# Reading a nanobody interface on a NIPSNAP domain-containing protein

A tryptophan on one of the target's helices meets all three binding loops (CDRs) of our starting nanobody. Nearby lie a hydrophobic pocket and several charged side chains. The target is a NIPSNAP domain-containing protein from unclassified Deltaproteobacteria. Nothing here is measured: all structures and outcomes are computed predictions.

Target: MIQFTRRVALRDASLLPRAKAVAYELNRHLANTHKIKVHVGTPVDGSSSSMVWLFDAPSFDGLEDLNERLLQDQDYWALIEKNRDLWVSGPKRDGIVNLINR

Starting nanobody: QVQLQESGGGLVQPGGSLRLSCAASGSTSKQSSWGWYRQTPGNQRELVATINPLGTITYADSLKGRFTISRENAENTVYLQMNSLKPEDTAIYYCKYESYYVFPYYEDYWGQGTQVTVSS

Predicted structure:
Amino acid sequence: MIQFTRRVALRDASLLPRAKAVAYELNRHLANTHKIKVHVGTPVDGSSSSMVWLFDAPSFDGLEDLNERLLQDQDYWALIEKNRDLWVSGPKRDGIVNLINR
Amino acid sequence: QVQLQESGGGLVQPGGSLRLSCAASGSTSKQSSWGWYRQTPGNQRELVATINPLGTITYADSLKGRFTISRENAENTVYLQMNSLKPEDTAIYYCKYESYYVFPYYEDYWGQGTQVTVSS
Repeated sequence: MIQFTRRVALRDASLLPRAKAVAYELNRHLANTHKIKVHVGTPVDGSSSSMVWLFDAPSFDGLEDLNERLLQDQDYWALIEKNRDLWVSGPKRDGIVNLINR
Repeated sequence: QVQLQESGGGLVQPGGSLRLSCAASGSTSKQSSWGWYRQTPGNQRELVATINPLGTITYADSLKGRFTISRENAENTVYLQMNSLKPEDTAIYYCKYESYYVFPYYEDYWGQGTQVTVSS
């Protein structure tokens, strides 16, 4: 079991309500179409301009399989492209770890 | 960690054609979108065309029918075919590469630009 994490910055803190709505829509789509559960949150340490996605997969191959399926997912791409203005292009904040407590 | 190399710009007479190319190297992604933008002195960069991983294409309204974007995934290359060129198409043309992986857009990269000049 692995966990993938991604931390992204919002272009502005005032975008947080819209970013939460997009995160709910994205997570619902992933659950309904790809049968995956994704968690999203904001840092507790007072930063309101960041969001963190967390996703548990059986293996790295399972994560790569999801990535390949998303290449063909029109609804996923429509959502990402419609909302590209929410995010700052920034430092790589991805993490992949093996879960030892699963 | 993605590097872009643009080519194909130059001087052309009105009504002529040019084909721009932009090749990506380094840590490229299958989940990539490409764009062409152009800029004249004193103005903001304006969209010319985009193409996403599904092959969905967007053009600026004023350029539809004259310009064609395409991509070659095996070579990590995007093209812009420009036909029926007009003096107002004179600009620096920039390639943009957007890299995605699983979740929301995270990284973009810009080329250095290639000059296109349309004059008689």

Numbering is sequential along each chain and follows no antibody scheme. Swaps are always in the binder. Each trial is made on, and compared with, the template, meaning the best design so far.

## Trial 1: N52Y/E98F/Y100S/Y106F

If N52Y/E98F/Y100S/Y106F is made, binding is likely to be much poorer. In the template, binder N52 hydrogen-bonds to target E81, binder E98 and Y100 hold target R84 by a salt bridge and a hydrogen bond, and binder Y106 rests on target K92. The variant has no reliable pose. Lost polar pairings are a plausible cause, but no swap is isolated.

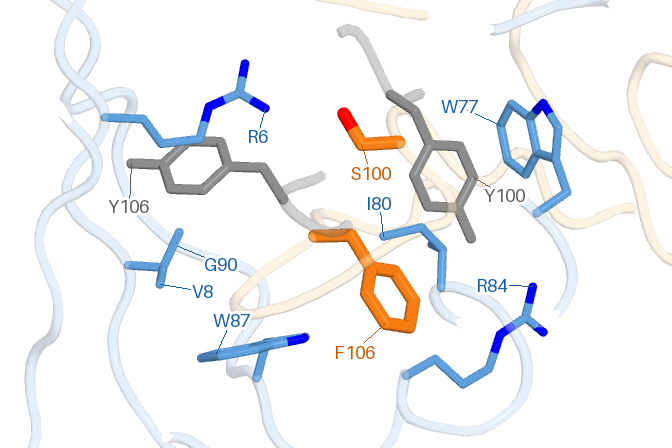
Y106F and Y100S laid onto the template's pose near target W77, I80 and R84, with old side chains gray, new ones orange and target residues blue. Dashes in these pictures mark polar contacts in a single prediction; the discussion ignores those that don't recur across predictions.

## Trial 2: Y106G

Predicted binding under Y106G is severely impaired, and no convincing complex forms. Glycine removes the ring that lies against target K92 and makes the CDR3 backbone more flexible. Either effect could matter.

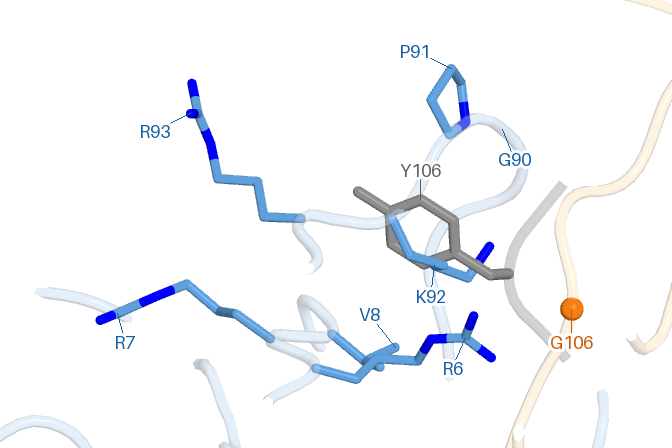
Y106G with target G90, P91 and K92.

## Trial 3: E98Y/Y101L/F103L/D108G

The E98Y/Y101L/F103L/D108G variant is expected to bind far less tightly. It gives up the acid paired with target R84, the hydroxyl available to target E64, the ring beside target W53 and F55, and the side chain at target S89. Without a dependable pose, we cannot rank these losses.

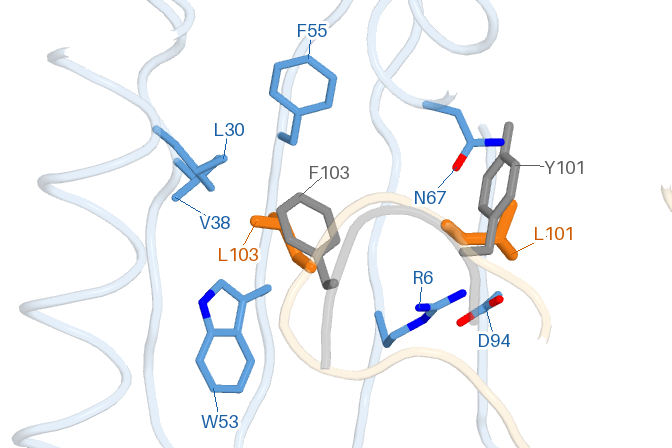
F103L and Y101L with target W53, F55 and N67.

## Trial 4: F103R

Per the model, binding after F103R drops sharply. Binder F103 fills a pocket of target F4, L30, V38, W53 and F55. The variant's placement is uncertain, but burying a charge among these nonpolar side chains is probably costly.

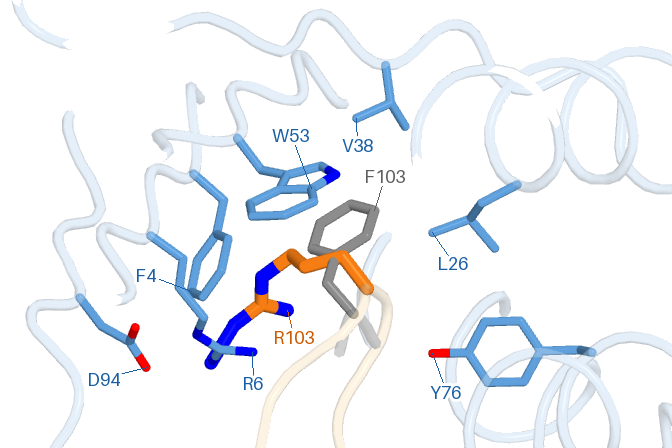
F103R with target F4, V38 and W53.

## Trial 5: P53W/F103W/P104V/E107Y

With P53W/F103W/P104V/E107Y, binding is likely to be much weaker. Binder P53 lies on target W77, and binder P104 on target L26, W53 and W87. Replacing both prolines may loosen the loops, while the other swaps enlarge the buried ring and remove a salt bridge to target K92. No trustworthy pose emerges to separate these effects.

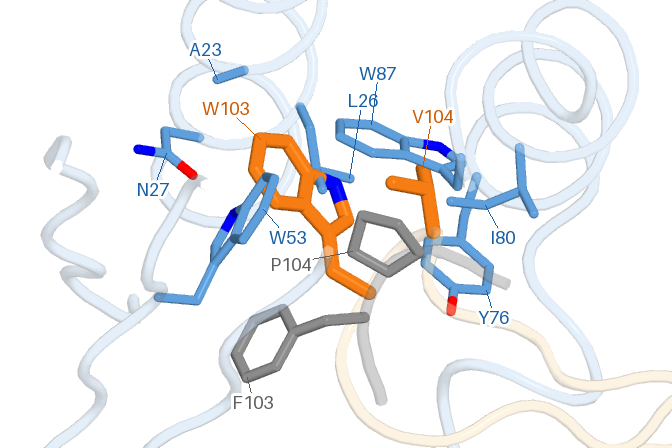
F103W and P104V laid onto the template's pose near target L26, W53 and W87.

## Trial 6: L54A/D108E

Modelled binding under L54A/D108E is improved. In CDR2, alanine keeps the leucine's contact with target W77 but lets go of Q72 and Q74. In CDR3, glutamate loses the aspartate's hydrogen bonds to target S89 and only grazes R84.

These local losses do not explain the gain. CDR3 may settle better, since binder V102 gains a backbone hydrogen bond to target R6 and binder Y105 now packs against that arginine. Both swaps enter the template.

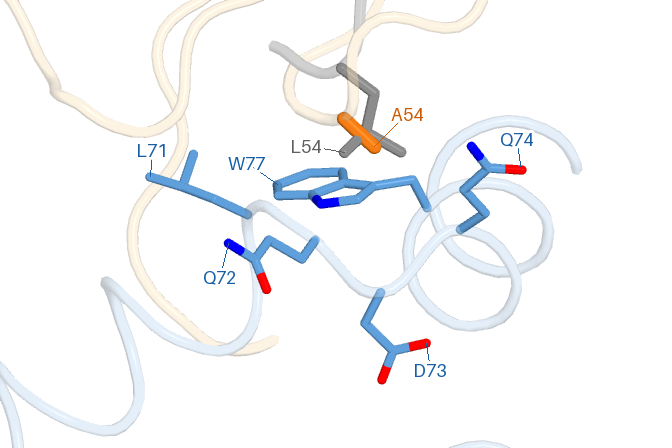
L54A with target Q72, Q74 and W77.

## Trial 7: E98W/Y101W/P104I/Y105D

The E98W/Y101W/P104I/Y105D variant is predicted to bind far more weakly and has no credible pose. It removes the salt bridge to target R84, enlarges one ring, replaces a proline, and puts an acid where binder Y105 lies against target R6, V8 and K92. Any of these could contribute.

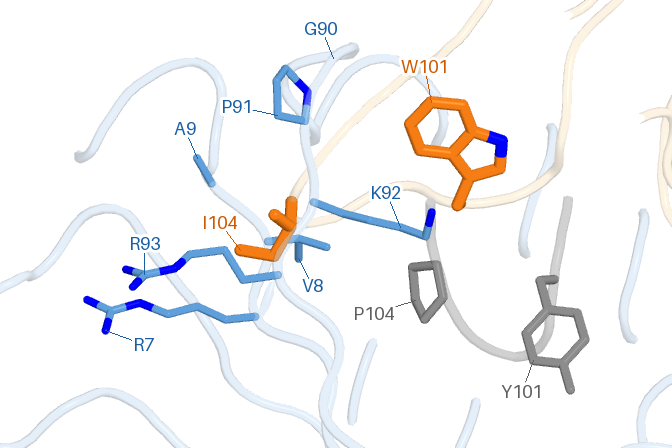
Y101W and P104I laid onto the template's pose, with target V8, P91 and K92.

## Trial 8: P104I

With P104I alone, computed binding moves downward. Isoleucine keeps the proline's contacts with target L26, W53 and W87 and adds I80. Elsewhere, however, binder Q31 loses a hydrogen bond to target N67, and binder Y101 leaves target E64. Proline's rigidity may be worth more here than extra hydrophobic surface.

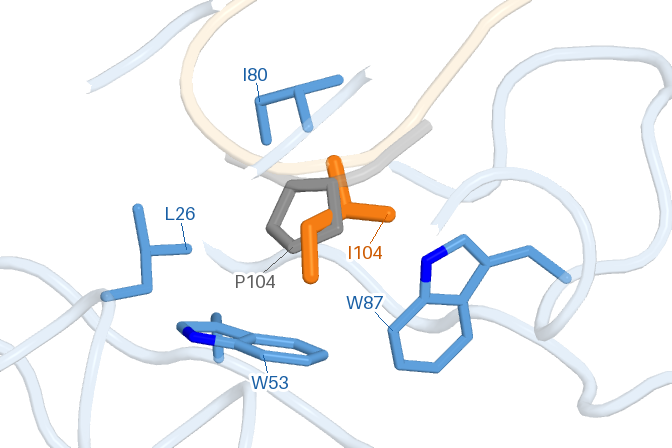
P104I with target L26, W53, I80 and W87.

## Trial 9: K30R/Q31L/F103G/Y106W

If K30R/Q31L/F103G/Y106W is made, binding is likely to be better. In CDR1, arginine forms salt bridges with target E64 and E68, where lysine reached only E68. Leucine trades the glutamine's hydrogen bonds to target N67 for packing that extends to L70, a reasonable match for this partly nonpolar helix face.

In CDR3, binder Y106 has by now shifted onto target R84. Tryptophan keeps that contact, spreads onto target W87 and S89, and gains a backbone hydrogen bond with G90. Glycine at binder position 103 vacates the pocket but retains its backbone hydrogen bond to target Y76.

All four swaps are carried forward, and none can be credited alone. Notice that a filled pocket is not required in this combination.

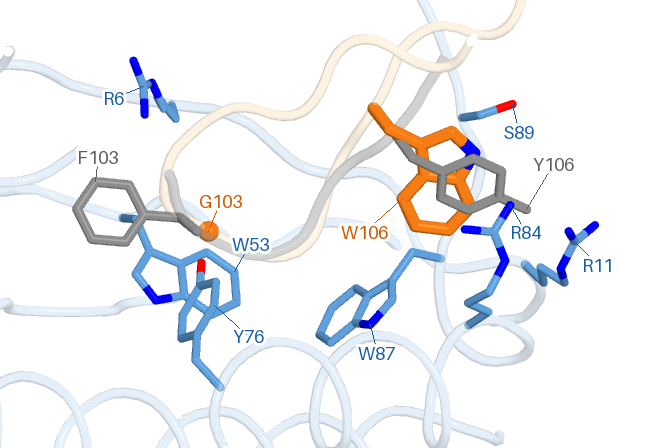
F103G and Y106W with target W53, Y76, R84 and W87.

## Trial 10: P53M

Predicted binding under P53M is badly impaired, with no well-defined pose. Binder P53 sits against target W77. Methionine is also nonpolar, so the trouble is presumably its length or the loss of proline's constraint on CDR2.

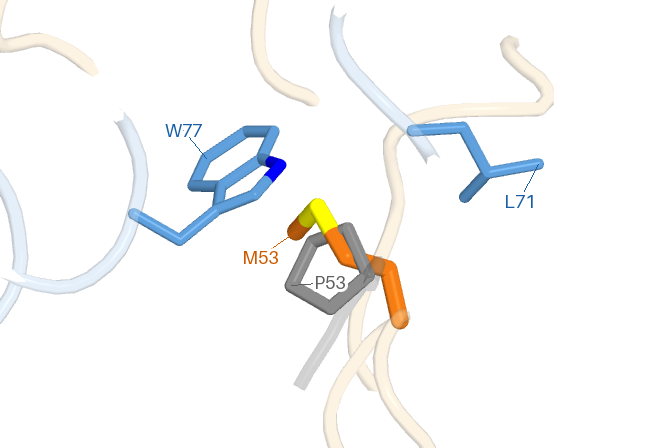
P53M with target L71 and W77.

## Trial 11: L31I/A54F/Y101R/W106Y

The L31I/A54F/Y101R/W106Y variant is expected to bind much less tightly. It alters the leucine on target L70 and L71, adds bulk beside target Q74, places a positive charge by target K92, and shrinks the ring on target W87. Crowding and repulsion are both possible, but there is no reliable complex to inspect.

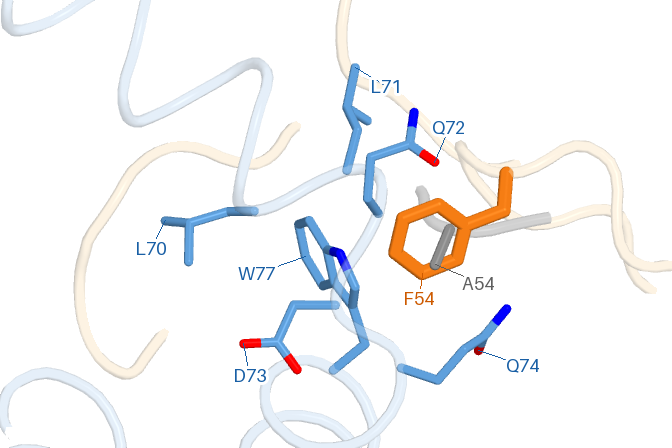
A54F with target Q72, Q74 and W77.

## Trial 12: R30S/L31I

Per the model, binding after R30S/L31I falls steeply, and the pose becomes uncertain. Serine cannot replace the arginine's salt bridges to target E64 and E68. Isoleucine branches closer to the backbone than leucine and may fit the helix less well. L31I also appears in trial 11, but neither trial isolates it.

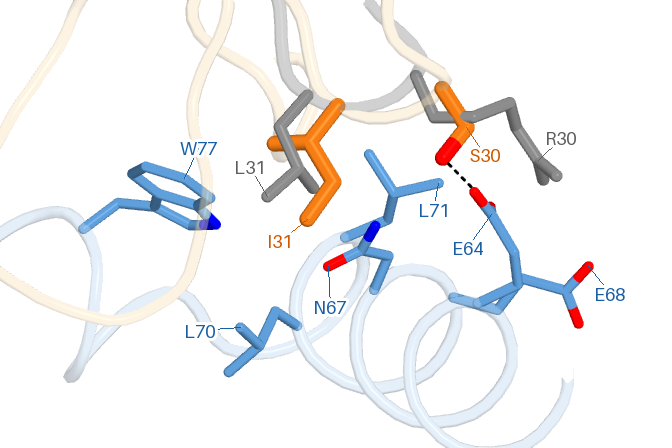
L31I and R30S with target E64, E68, L70 and L71.

## Trial 13: E98K/Y100I

With E98K/Y100I, binding is likely to be far poorer. Binder E98 and Y100 both engage target R84. The swaps reverse the charge of one and remove the hydroxyl of the other. No dependable pose results, plausibly because the arginine now faces a like charge in place of its partners.

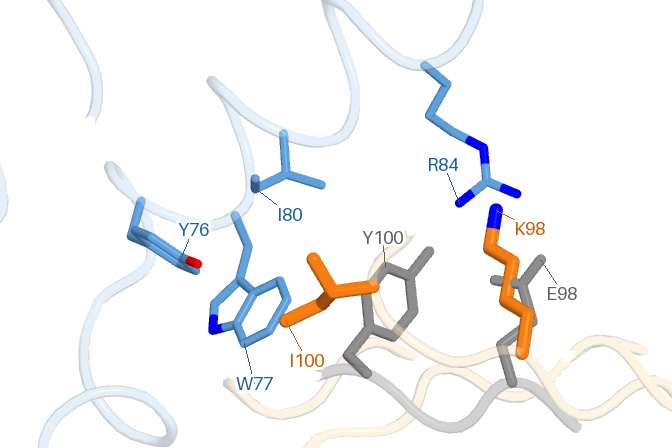
Y100I and E98K laid onto the template's pose near target W77, I80 and R84.

## Trial 14: Y105S

Modelled binding under Y105S is improved. The tyrosine lies across target R6, V8 and K92, whereas serine touches only R6. Binder P104 also loses contact with target L26, and binder E107 loses a hydrogen bond to the target K92 backbone. The contacts do not explain the gain, though a smaller residue might ease strain in CDR3. Y105S joins the template.

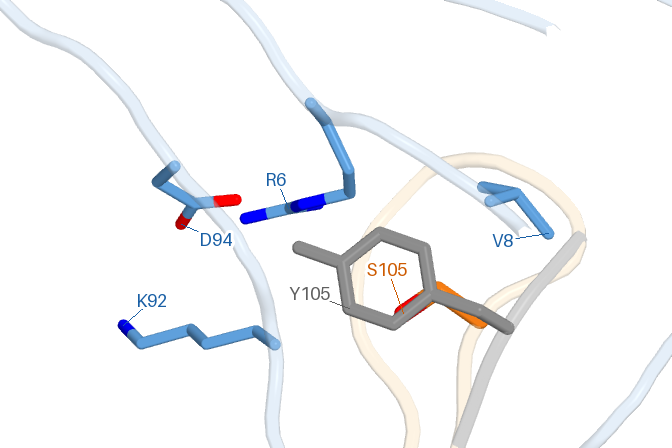
Y105S with target R6, V8 and K92.

## Trial 15: T56N/Y100F

The T56N/Y100F variant is predicted to bind far less tightly, with no convincing pose. Binder T56 only brushes target Q74, while binder Y100 packs against target W77 and hydrogen-bonds to R84. The missing hydroxyl is the natural suspect, although T56N may share responsibility.

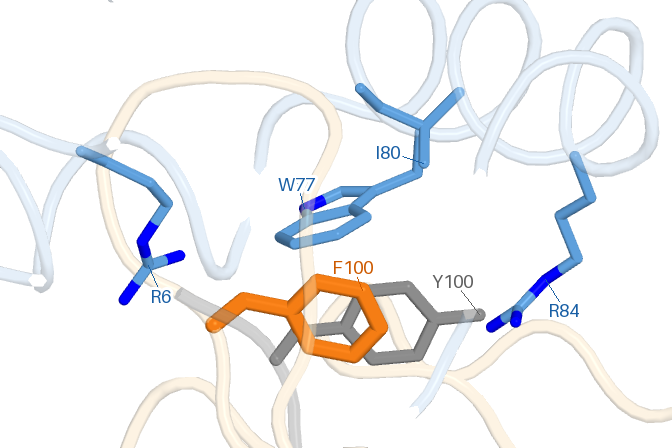
Y100F with target W77, I80 and R84.

## Trial 16: Y100K

After Y100K, computed binding declines. Lysine still lies against target W77, but it replaces the hydrogen bond to target R84 with a nearby like charge. This suggests that the position needs a polar partner for the arginine as well as packing.

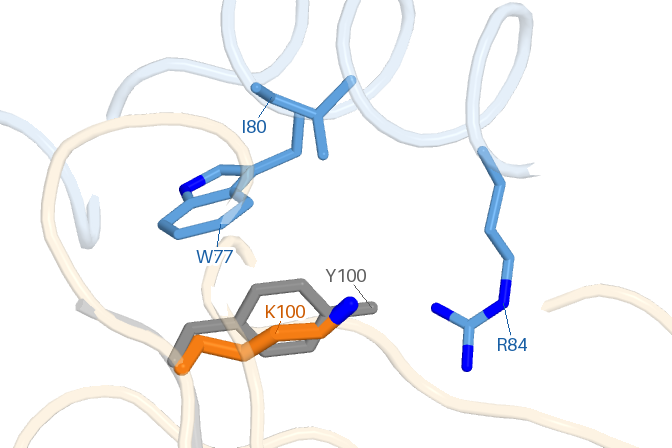
Y100K with target W77, I80 and R84.

## Trial 17: T56S

If T56S is made, binding is likely to be comparable. Serine, like threonine, makes only glancing contact with target Q74, so the lost methyl group seems to matter little. The template is unchanged.

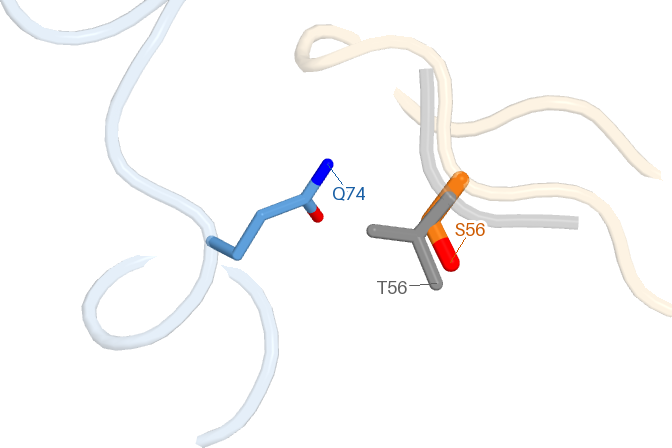
T56S with target Q74.

## The final design

The best design is the template from trial 14, carrying K30R/Q31L/L54A/F103G/Y105S/Y106W/D108E. It is predicted to bind far better than the starting nanobody, and its interface is modelled with confidence.

Final nanobody: QVQLQESGGGLVQPGGSLRLSCAASGSTSRLSSWGWYRQTPGNQRELVATINPAGTITYADSLKGRFTISRENAENTVYLQMNSLKPEDTAIYYCKYESYYVGPSWEEYWGQGTQVTVSS

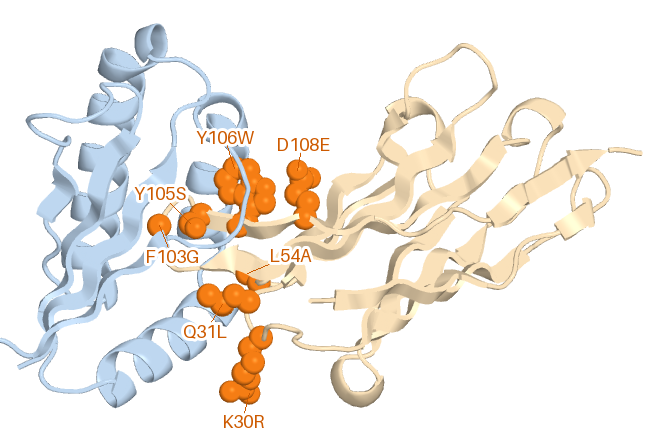
The final complex, with the target pale blue, the binder pale orange and side chains that differ from the start as orange spheres.

## What this target wants

Around target W77, the predictions favor compact nonpolar residues: binder P53, with L31 extending onto target L70 and L71. Beside these, binder R30 supplies a positive charge for target E68, and binder N52 a hydrogen bond to target E81. The preferences at 30 and 31 rest on combined swaps.

At target R84, they favor an acid at binder position 98 and tyrosine at 100. Every variant changing either fares worse, although only Y100K is tested alone. A large aromatic at binder position 106 covers target R84, W87 and S89.

At the CDR3 tip, they favor binder P104 against target W53 and W87, with backbone hydrogen bonds from binder V102 and G103 to target R6 and Y76. Serine is preferred to tyrosine at binder position 105, and the best design also has small residues at 54 and 103.

The predictions argue against arginine in the hydrophobic pocket, added positive charge near target R84, glycine at binder position 106, and replacing binder P53 or P104 with a larger hydrophobic residue.